A single tryptophan stands out among the helices of this target, a DUF4142 domain-containing protein from Bacteroidota. A 76-residue minibinder lies across it, meeting the target mainly with its first and third helices. Every structure and outcome here comes from prediction, and none has been measured.

Target: MKSIFASLSILFLLVSCNQPSAENYFDRTTLNSNKLVGFGSADFDRYAQLQETGQLFKLTNGEMEKTDKISEHITTYIIPDIEKNIEQIEELKPTEETEEMIVKSLRLFNYVKNIYETEYLTIANMMDNGEEVDEINEALSLMNSVTFTKFSVLLEELWEVALPYAEANGIEVKTY

Starting binder: GYFLSNIIFMLRKYNFTEEEVKEKSKKIAERAKELRDLMGAVAGDSPELLGVAREFVKFKVKIYAEIDERKKKLEQ

Structure prediction before any mutation:
């Protein structure tokens, strides 16, 4: 009798103490999408700039090493980083207030991860192999035409539920 | 960079005139710089950055929609 009552009390305290704050739900589902703002050709500007300035890196067992290969930057850093973001969202306990935000966020992040693993690596390999700028521009144009509308729809669907959530919870989002 | 050069490539591919390309690329470059400057001072987990990120995505949507509209006219 006492141990069962104590166990229920401990479980109740753990739920209360360990429940993420409204800010934590919003941070993981929505603020982390700020990393995706460069989706498409703008990301490749960044990769090319890092390569040109000798700042492009890969990770080997968590340790940063210089590389010439944009594909290694994507496979060892970009993809694992978005996988970590997805894992952090998956760890959230859904509540009535947060369930739709979590679902919309996972749709967005999983879509982007899929494009990183497919279209991004194709283009990265073209750049790593020294293919001509016109060939790279054709590939970027094709990727944009296939992917950017879907990306923007998924992101807007997340914002539609996340911004009311932020307002209801006193999280200020600046508009421009 | 690839963002602007790819937009210029697409504008030319879909028969925007050289005058149109010059004017649009100038305005696009100016707006992109403005948005990047706004993004440059804020931590990635800041609510302020979210607002700028929304504006940048809306800006790209507008560009690609205009290019796609011209592309569809050519394919008629």
């Amino acid at each position: 009798m006492k141990s069962i009552f104590a166990s229920l009390s401990i479980l109740f305290l753990l739920v209360s103490c360990n429940q993420p704050s409204a800010e934590n739900y919003f941070d993981r589902t929505t603020l982390n999408s700020n990393k995706l703002v460069g989706f498409g050709s703008a990301d490749f500007d960044r990769y090319a700039q890092l390569q040109e300035t000798g700042q492009l890196f890969k990770l080997t067992n968590g340790e940063m090493e210089k590389t010439d290969k944009i594909s290694e930057h994507i496979t060892t850093y970009i993809i694992p980083d978005i996988e970590k973001n997805i894992e952090q969202i998956e760890e959230l306990k859904p509540t009535e207030e947060t369930e739709e935000m979590i679902v919309k966020s996972l749709r967005l992040f999983n879509y982007v991860k899929n494009i990183y693993e497919t279209e991004y690596l194709t283009i990265a390999n073209m750049m790593d192999n020294g293919e001509e700028v016109d060939e790279i521009n054709e590939a970027l144009s094709l990727m944009n035409s296939v992917t950017f509308t879907k990306f923007s729809v998924l992101l807007e669907e997340l914002w539609e539920v996340a911004l009311p959530y932020a307002e209801a919870n006193g999280i200020e989002v600046k508009t421009y | 960079g690839y963002f602007l050069s790819n937009i210029i490539f697409m504008l030319r591919k879909y028969n925007f005139t050289e005058e149109e390309v010059k004017e649009k690329s100038k305005k696009i470059a100016e707006r992109a710089k403005e948005l990047r400057d706004l993004m440059g001072a804020v931590a990635g987990d800041s609510p302020e950055l979210l607002g700028v990120a929304r504006e940048f995505v809306k800006f790209k949507v507008k560009i690609y929609a205009e290019i796609d509209e011209r592309k569809k006219k050519l394919e008629q």

That tryptophan is the target's Trp159. All mutations are in the binder.

## Round 1: Position 53

Ala53Gln comes out level with the starting design in the prediction. On helix 3, alanine rests against the target's Val37. Glutamine keeps that contact and hydrogen-bonds to the backbone of target Ser33 and Asn34, but nearby binder residues lose some hydrophobic contacts, perhaps cancelling the gain. The start remains the running best.

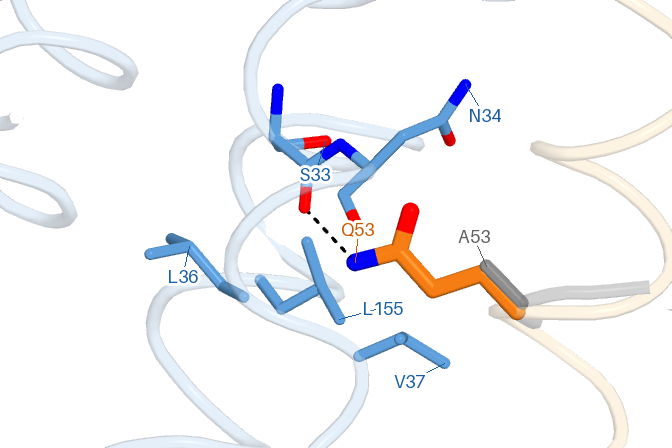
Ala53Gln near target Ser33, Asn34 and Val37, with the old side chain gray, the new one orange and target residues blue. The close-ups each come from a single predicted structure, whose polar contacts are dashed; the text goes by what most predictions agree on, which may be fewer bonds.

## Round 2: Position 54

Arg54Met comes out ahead and becomes the running best. Arginine forms a salt bridge with the target's Glu156 while lying against Trp159 and Leu163. Methionine gives up the bridge and keeps the hydrophobic contacts, suggesting that this greasy patch prefers an uncharged partner.

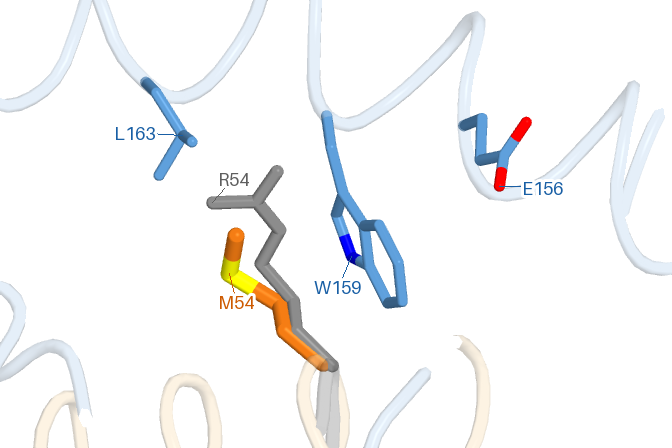
Arg54Met with target Glu156, Trp159 and Leu163.

## Round 3: Positions 11, 38, 53 and 57

Together, Leu11Met, Leu38Lys, Ala53Asn and Val57Phe come out ahead, and all are carried forward. Valine at 57 touches target Leu155 and Trp159, while the larger phenylalanine also reaches Phe151, Ser152 and Glu156. Asn53 adds a hydrogen bond to target Asn34. Met11 has no steady contact, and Lys38 only grazes target Tyr176. Better filling and the new bond are plausible causes, though neither is tested alone.

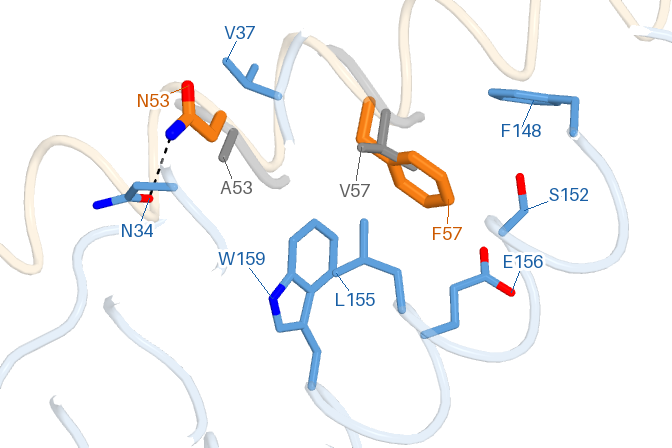
Val57Phe and Ala53Asn with target Asn34, Val37, Leu155 and Trp159.

## Round 4: Positions 54 and 57

Met54Lys with Phe57Val falls far behind in the prediction. Lysine loses the target's Leu163, and valine retains only Trp159. Adding charge while removing bulk probably leaves this patch poorly covered, so the running best stands.

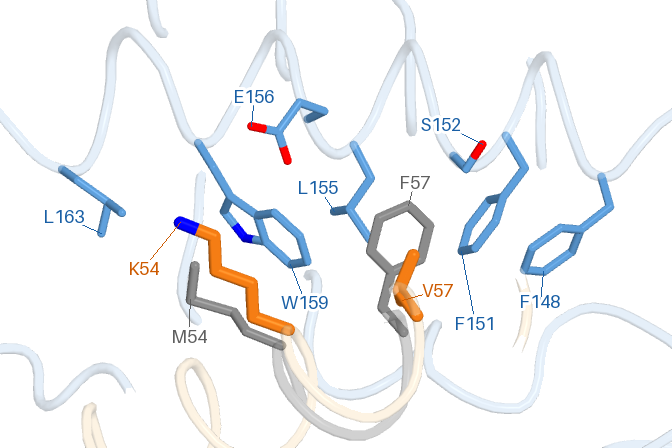
Phe57Val and Met54Lys with target Phe151, Leu155, Trp159 and Leu163.

## Round 5: Positions 2, 49, 50 and 64

The set Tyr2His, Leu49Gln, Leu50Arg and Tyr64Pro comes out far behind and is dropped. The pose shifts. His2 leaves the target's Met127 and Ile136, and Gln49 moves from Asn34 to Leu31. Arg50 gains a salt bridge to target Asp27 but loses Trp159. Proline, which tends to disrupt helices, may add to the damage.

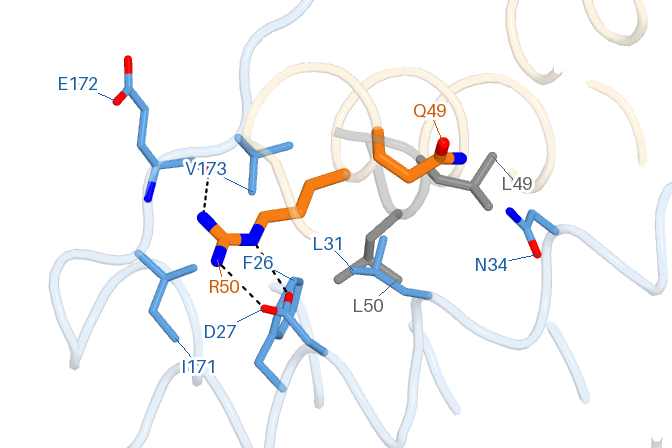
Leu50Arg and Leu49Gln near target Asp27, Leu31 and Asn34, with the old binder laid onto the new pose.

## Round 6: Positions 55 and 64

The prediction puts Glu55Asp with Tyr64Phe behind, and neither is kept. Asp55 stays against the target's Tyr176 and adds a hydrogen bond to its backbone. Phe64 keeps target Phe148 but loses Asn144, hinting that tyrosine's polar tip is useful there.

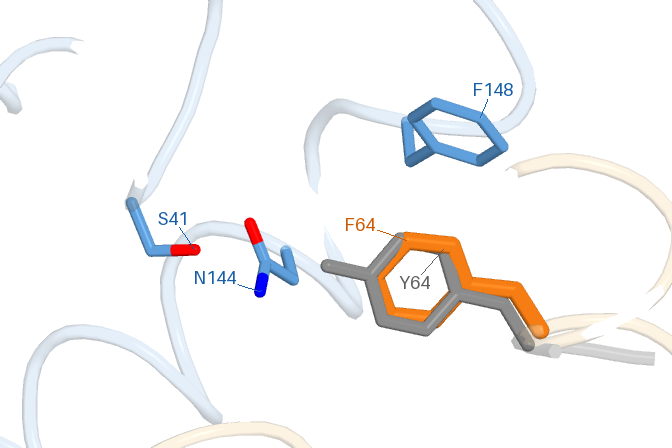
Tyr64Phe with target Ser41, Asn144 and Phe148.

## Round 7: Positions 3, 13, 47 and 48

Phe3Met, Lys13Ala, Pro47Leu and Glu48Asp land far behind the running best. Ala13 cannot make lysine's salt bridge to target Glu138, and the binder's Asn6 and Phe9 loosen from target Asn137. Met3 and Leu47 find new contacts, while position 48 stays peripheral. A weaker hold by helix 1 may be the cause.

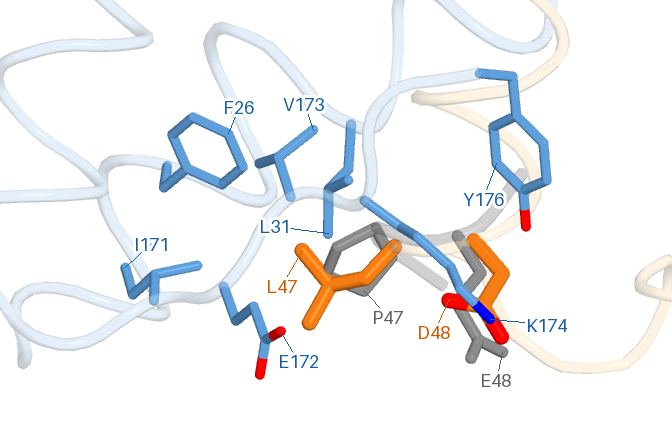
Pro47Leu and Glu48Asp with target Phe26, Leu31, Ile171 and Lys174.

## Round 8: Positions 45 and 50

Asp45Tyr and Leu50Ser come out far behind, with no reliable placement of the binder. In the running best, loop residue 45 only brushes the target, whereas Leu50 nestles among target Phe26, Leu31, Trp159 and Val173. Small, polar serine would probably leave that pocket underfilled.

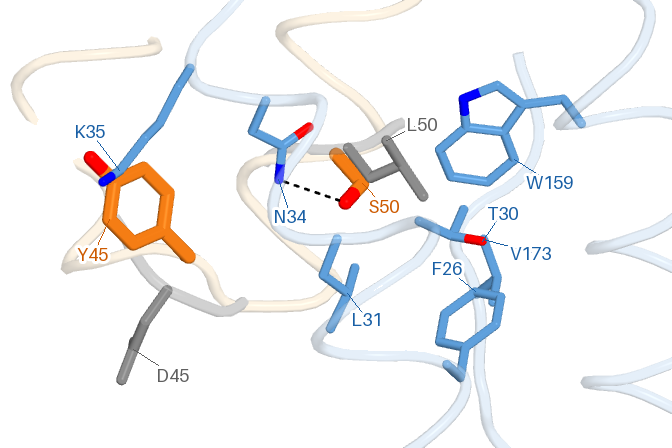
Leu50Ser and Asp45Tyr with target Phe26, Leu31, Trp159 and Val173.

## Round 9: Positions 45 and 47

With Asp45Ser and Pro47Arg, the design moves ahead in the prediction and becomes the running best. Proline, at the start of helix 3, touches target Leu31 and Val173. Arginine lies along Leu31 and Ile171 and forms a salt bridge with Glu23. Ser45 has no steady contact, but both mutations make the binder less negative, which may suit this acidic target.

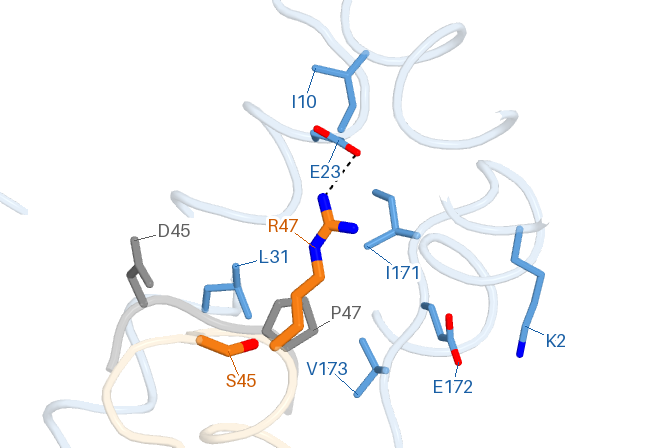
Pro47Arg and Asp45Ser with target Glu23, Leu31 and Ile171.

## Round 10: Positions 3, 9, 53 and 54

Phe3Ile, Phe9Val, Asn53Ser and Met54Tyr finish far behind and are discarded. The predicted pose is too uncertain to give new contacts. The original residues touch target Ala42, Asn137, Asn34 and Trp159 respectively, so both helices are disturbed and no single cause emerges.

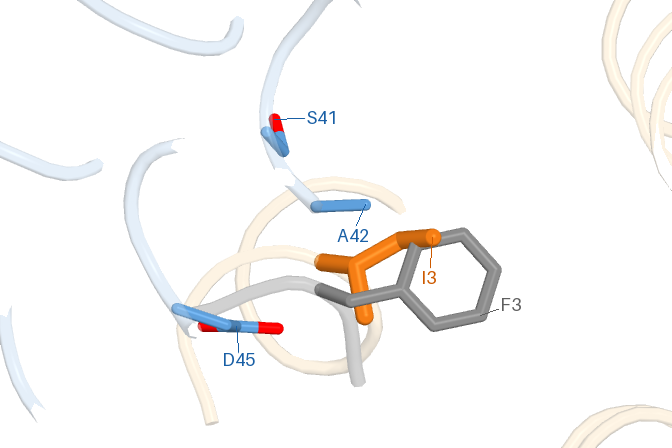
Phe3Ile with target Ser41, Ala42 and Asp45.

## Round 11: Positions 5 and 60

Ser5Gln with Lys60Trp trails far behind. Lysine hydrogen-bonds to the backbone of target Val37 and Phe39. Tryptophan lies against Phe39 and Phe148 but loses those bonds, a likely cost. Gln5 gains a hydrogen bond to target Asn137 as the binder's Asn6 loses one. The running best is unchanged.

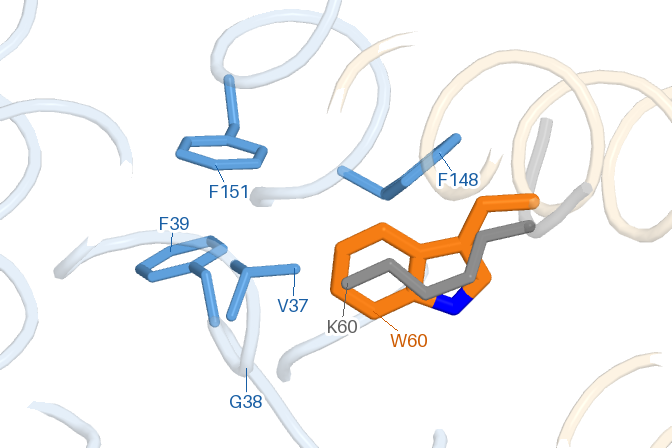
Lys60Trp with target Val37, Phe39 and Phe148.

## Round 12: Positions 49, 50, 55 and 57

Leu49Glu, Leu50Met, Glu55Thr and Phe57Leu come out about even and are not adopted. Met50 occupies much the same pocket as leucine, and Leu57 still covers target Leu155 and Trp159. Glu49 eases away from target Asn34, while Thr55 bonds to the backbone of Tyr176. The hydrophobic center seems to tolerate sizeable nonpolar substitutes.

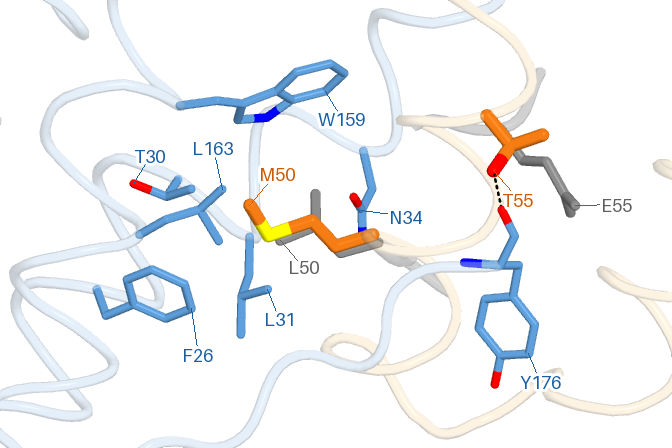
Leu50Met and Glu55Thr with target Phe26, Trp159 and Tyr176.

## Round 13: Position 3

On its own, Phe3Ser comes out far behind and is set aside. Phenylalanine touches the target's Ala42. Serine does too, adding Ser41 and a backbone hydrogen bond to target Asp45, so local contacts do not explain the drop. Elsewhere, binder Leu50 loses target Trp159 and binder Phe56 loses target Val37, so the ring may help seat the whole binder.

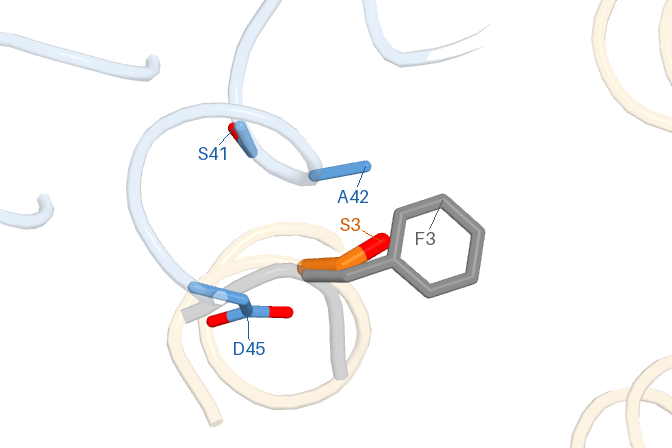
Phe3Ser with target Ser41, Ala42 and Asp45.

## Round 14: Positions 47, 50, 55 and 71

The prediction leaves Arg47Trp, Leu50Asn, Glu55Met and Lys71Leu far behind, without a trustworthy pose. Tryptophan cannot reproduce the salt bridge to target Glu23, and asparagine brings a polar group to Leu50's hydrophobic pocket. Either could matter more than the changes at the interface's edge, at 55 and 71. None is kept.

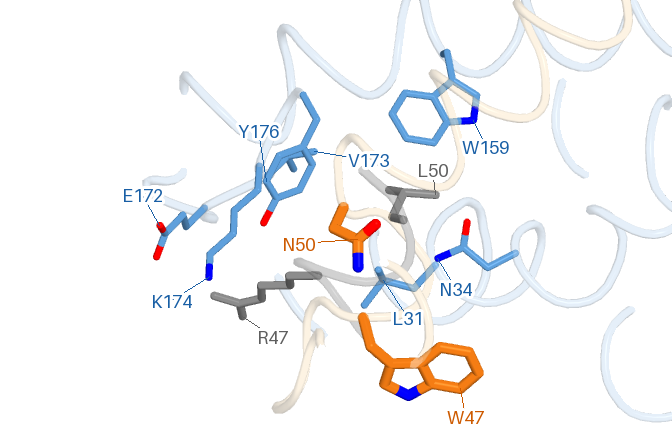
Leu50Asn and Arg47Trp with target Leu31, Asn34, Trp159 and Val173.

## Round 15: Positions 2, 3, 55 and 64

Tyr2Ile, Phe3Leu, Glu55Tyr and Tyr64Val also end up far behind the running best. Ile2 loses tyrosine's contacts with target Ala48, Met127, Ile136 and Leu140. Val64 loses target Asn144, and binder Lys60 loses its hydrogen bonds to the target backbone. Leu3 and Tyr55 keep their partners. The smaller replacements probably lack the reach of the rings.

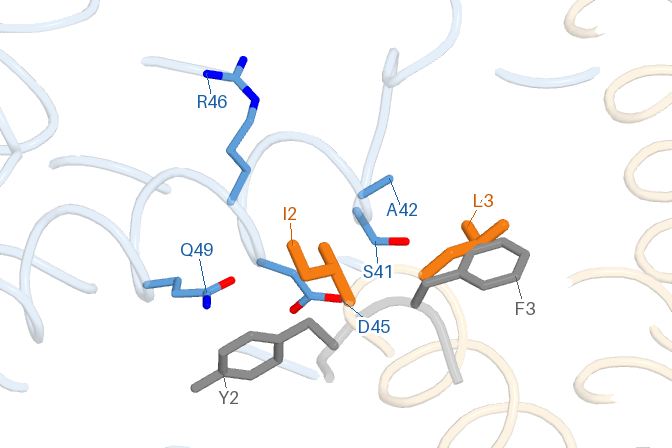
Tyr2Ile and Phe3Leu near target Ser41, Ala42 and Asp45, with the old binder laid onto the new pose.

## Round 16: Positions 3, 13, 49 and 57

Combining Phe3Tyr, Lys13Glu, Leu49Trp and Phe57Tyr puts the design far behind, and the running best holds. Tyr3 and Tyr57 retain most contacts, while Trp49 only skims target Asn34. Glu13 loses the salt bridge to target Glu138 and may repel it instead.

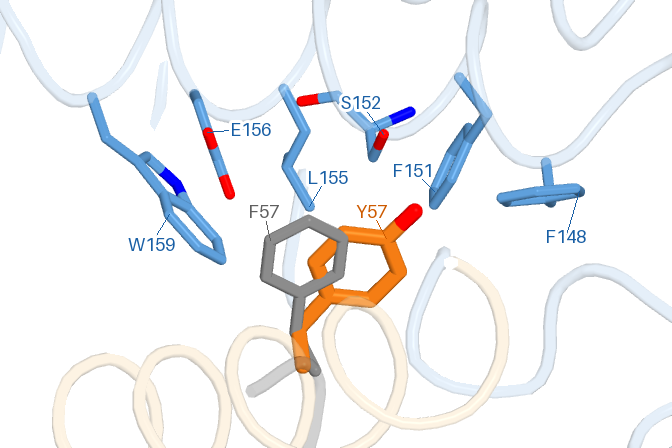
Phe57Tyr with target Phe151, Ser152, Leu155 and Trp159.

## Round 17: Positions 9 and 64

Phe9Tyr with Tyr64Glu comes out level and is not carried forward. Tyr9 keeps target Asn137, Glu138 and Ser141. Glu64 stays against target Phe148 and hydrogen-bonds to Asn144, suggesting that a polar side chain can stand in for the ring.

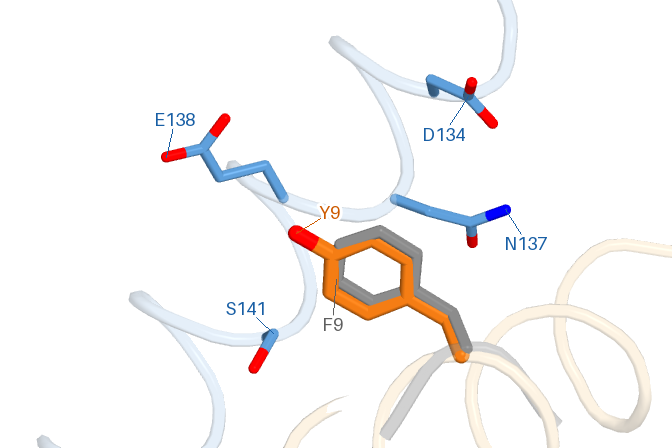
Phe9Tyr with target Asn137, Glu138 and Ser141.

## What the target wants

The best design overall is the one from round 9, carrying Leu11Met, Leu38Lys, Asp45Ser, Pro47Arg, Ala53Asn, Arg54Met and Val57Phe. It comes out far ahead of the start, with a confidently predicted interface.

Final binder: GYFLSNIIFMMRKYNFTEEEVKEKSKKIAERAKELRDKMGAVAGSSRELLGVNMEFFKFKVKIYAEIDERKKKLEQ

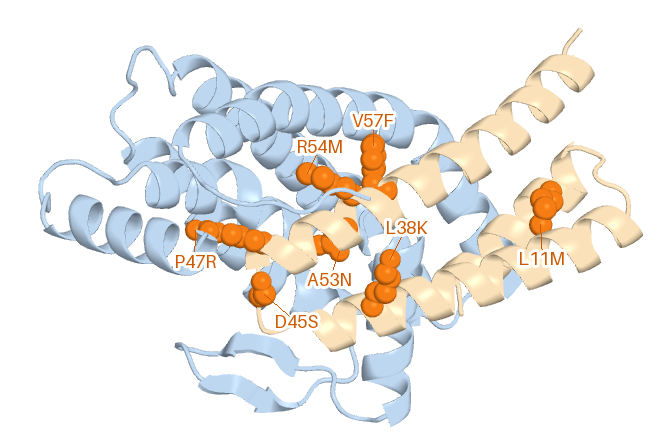
The final complex, with the target pale blue, the binder pale orange and side chains that differ from the start as orange spheres.

The predictions favor sizeable nonpolar side chains at binder positions 50, 54 and 57, around the target's Trp159. Polar partners surround this center: binder Arg47 for target Glu23, Asn53 for Asn34, Lys60 for the backbone of Val37 and Phe39, and a polar tip at 64 for Asn144. On helix 1, they favor keeping Tyr2 and Phe3, with Asn6 facing target Asn137 and Lys13 facing Glu138.

Only Arg54Met's gain and Phe3Ser's loss are pinned to single mutations, so the rest is inference. On that basis, avoid polar or charged residues at 50 and 54, shrinking the rings at 2 and 3, and removing the lysines at 13 and 60. Extra hydrogen bonds seem a poor trade for lost hydrophobic contact.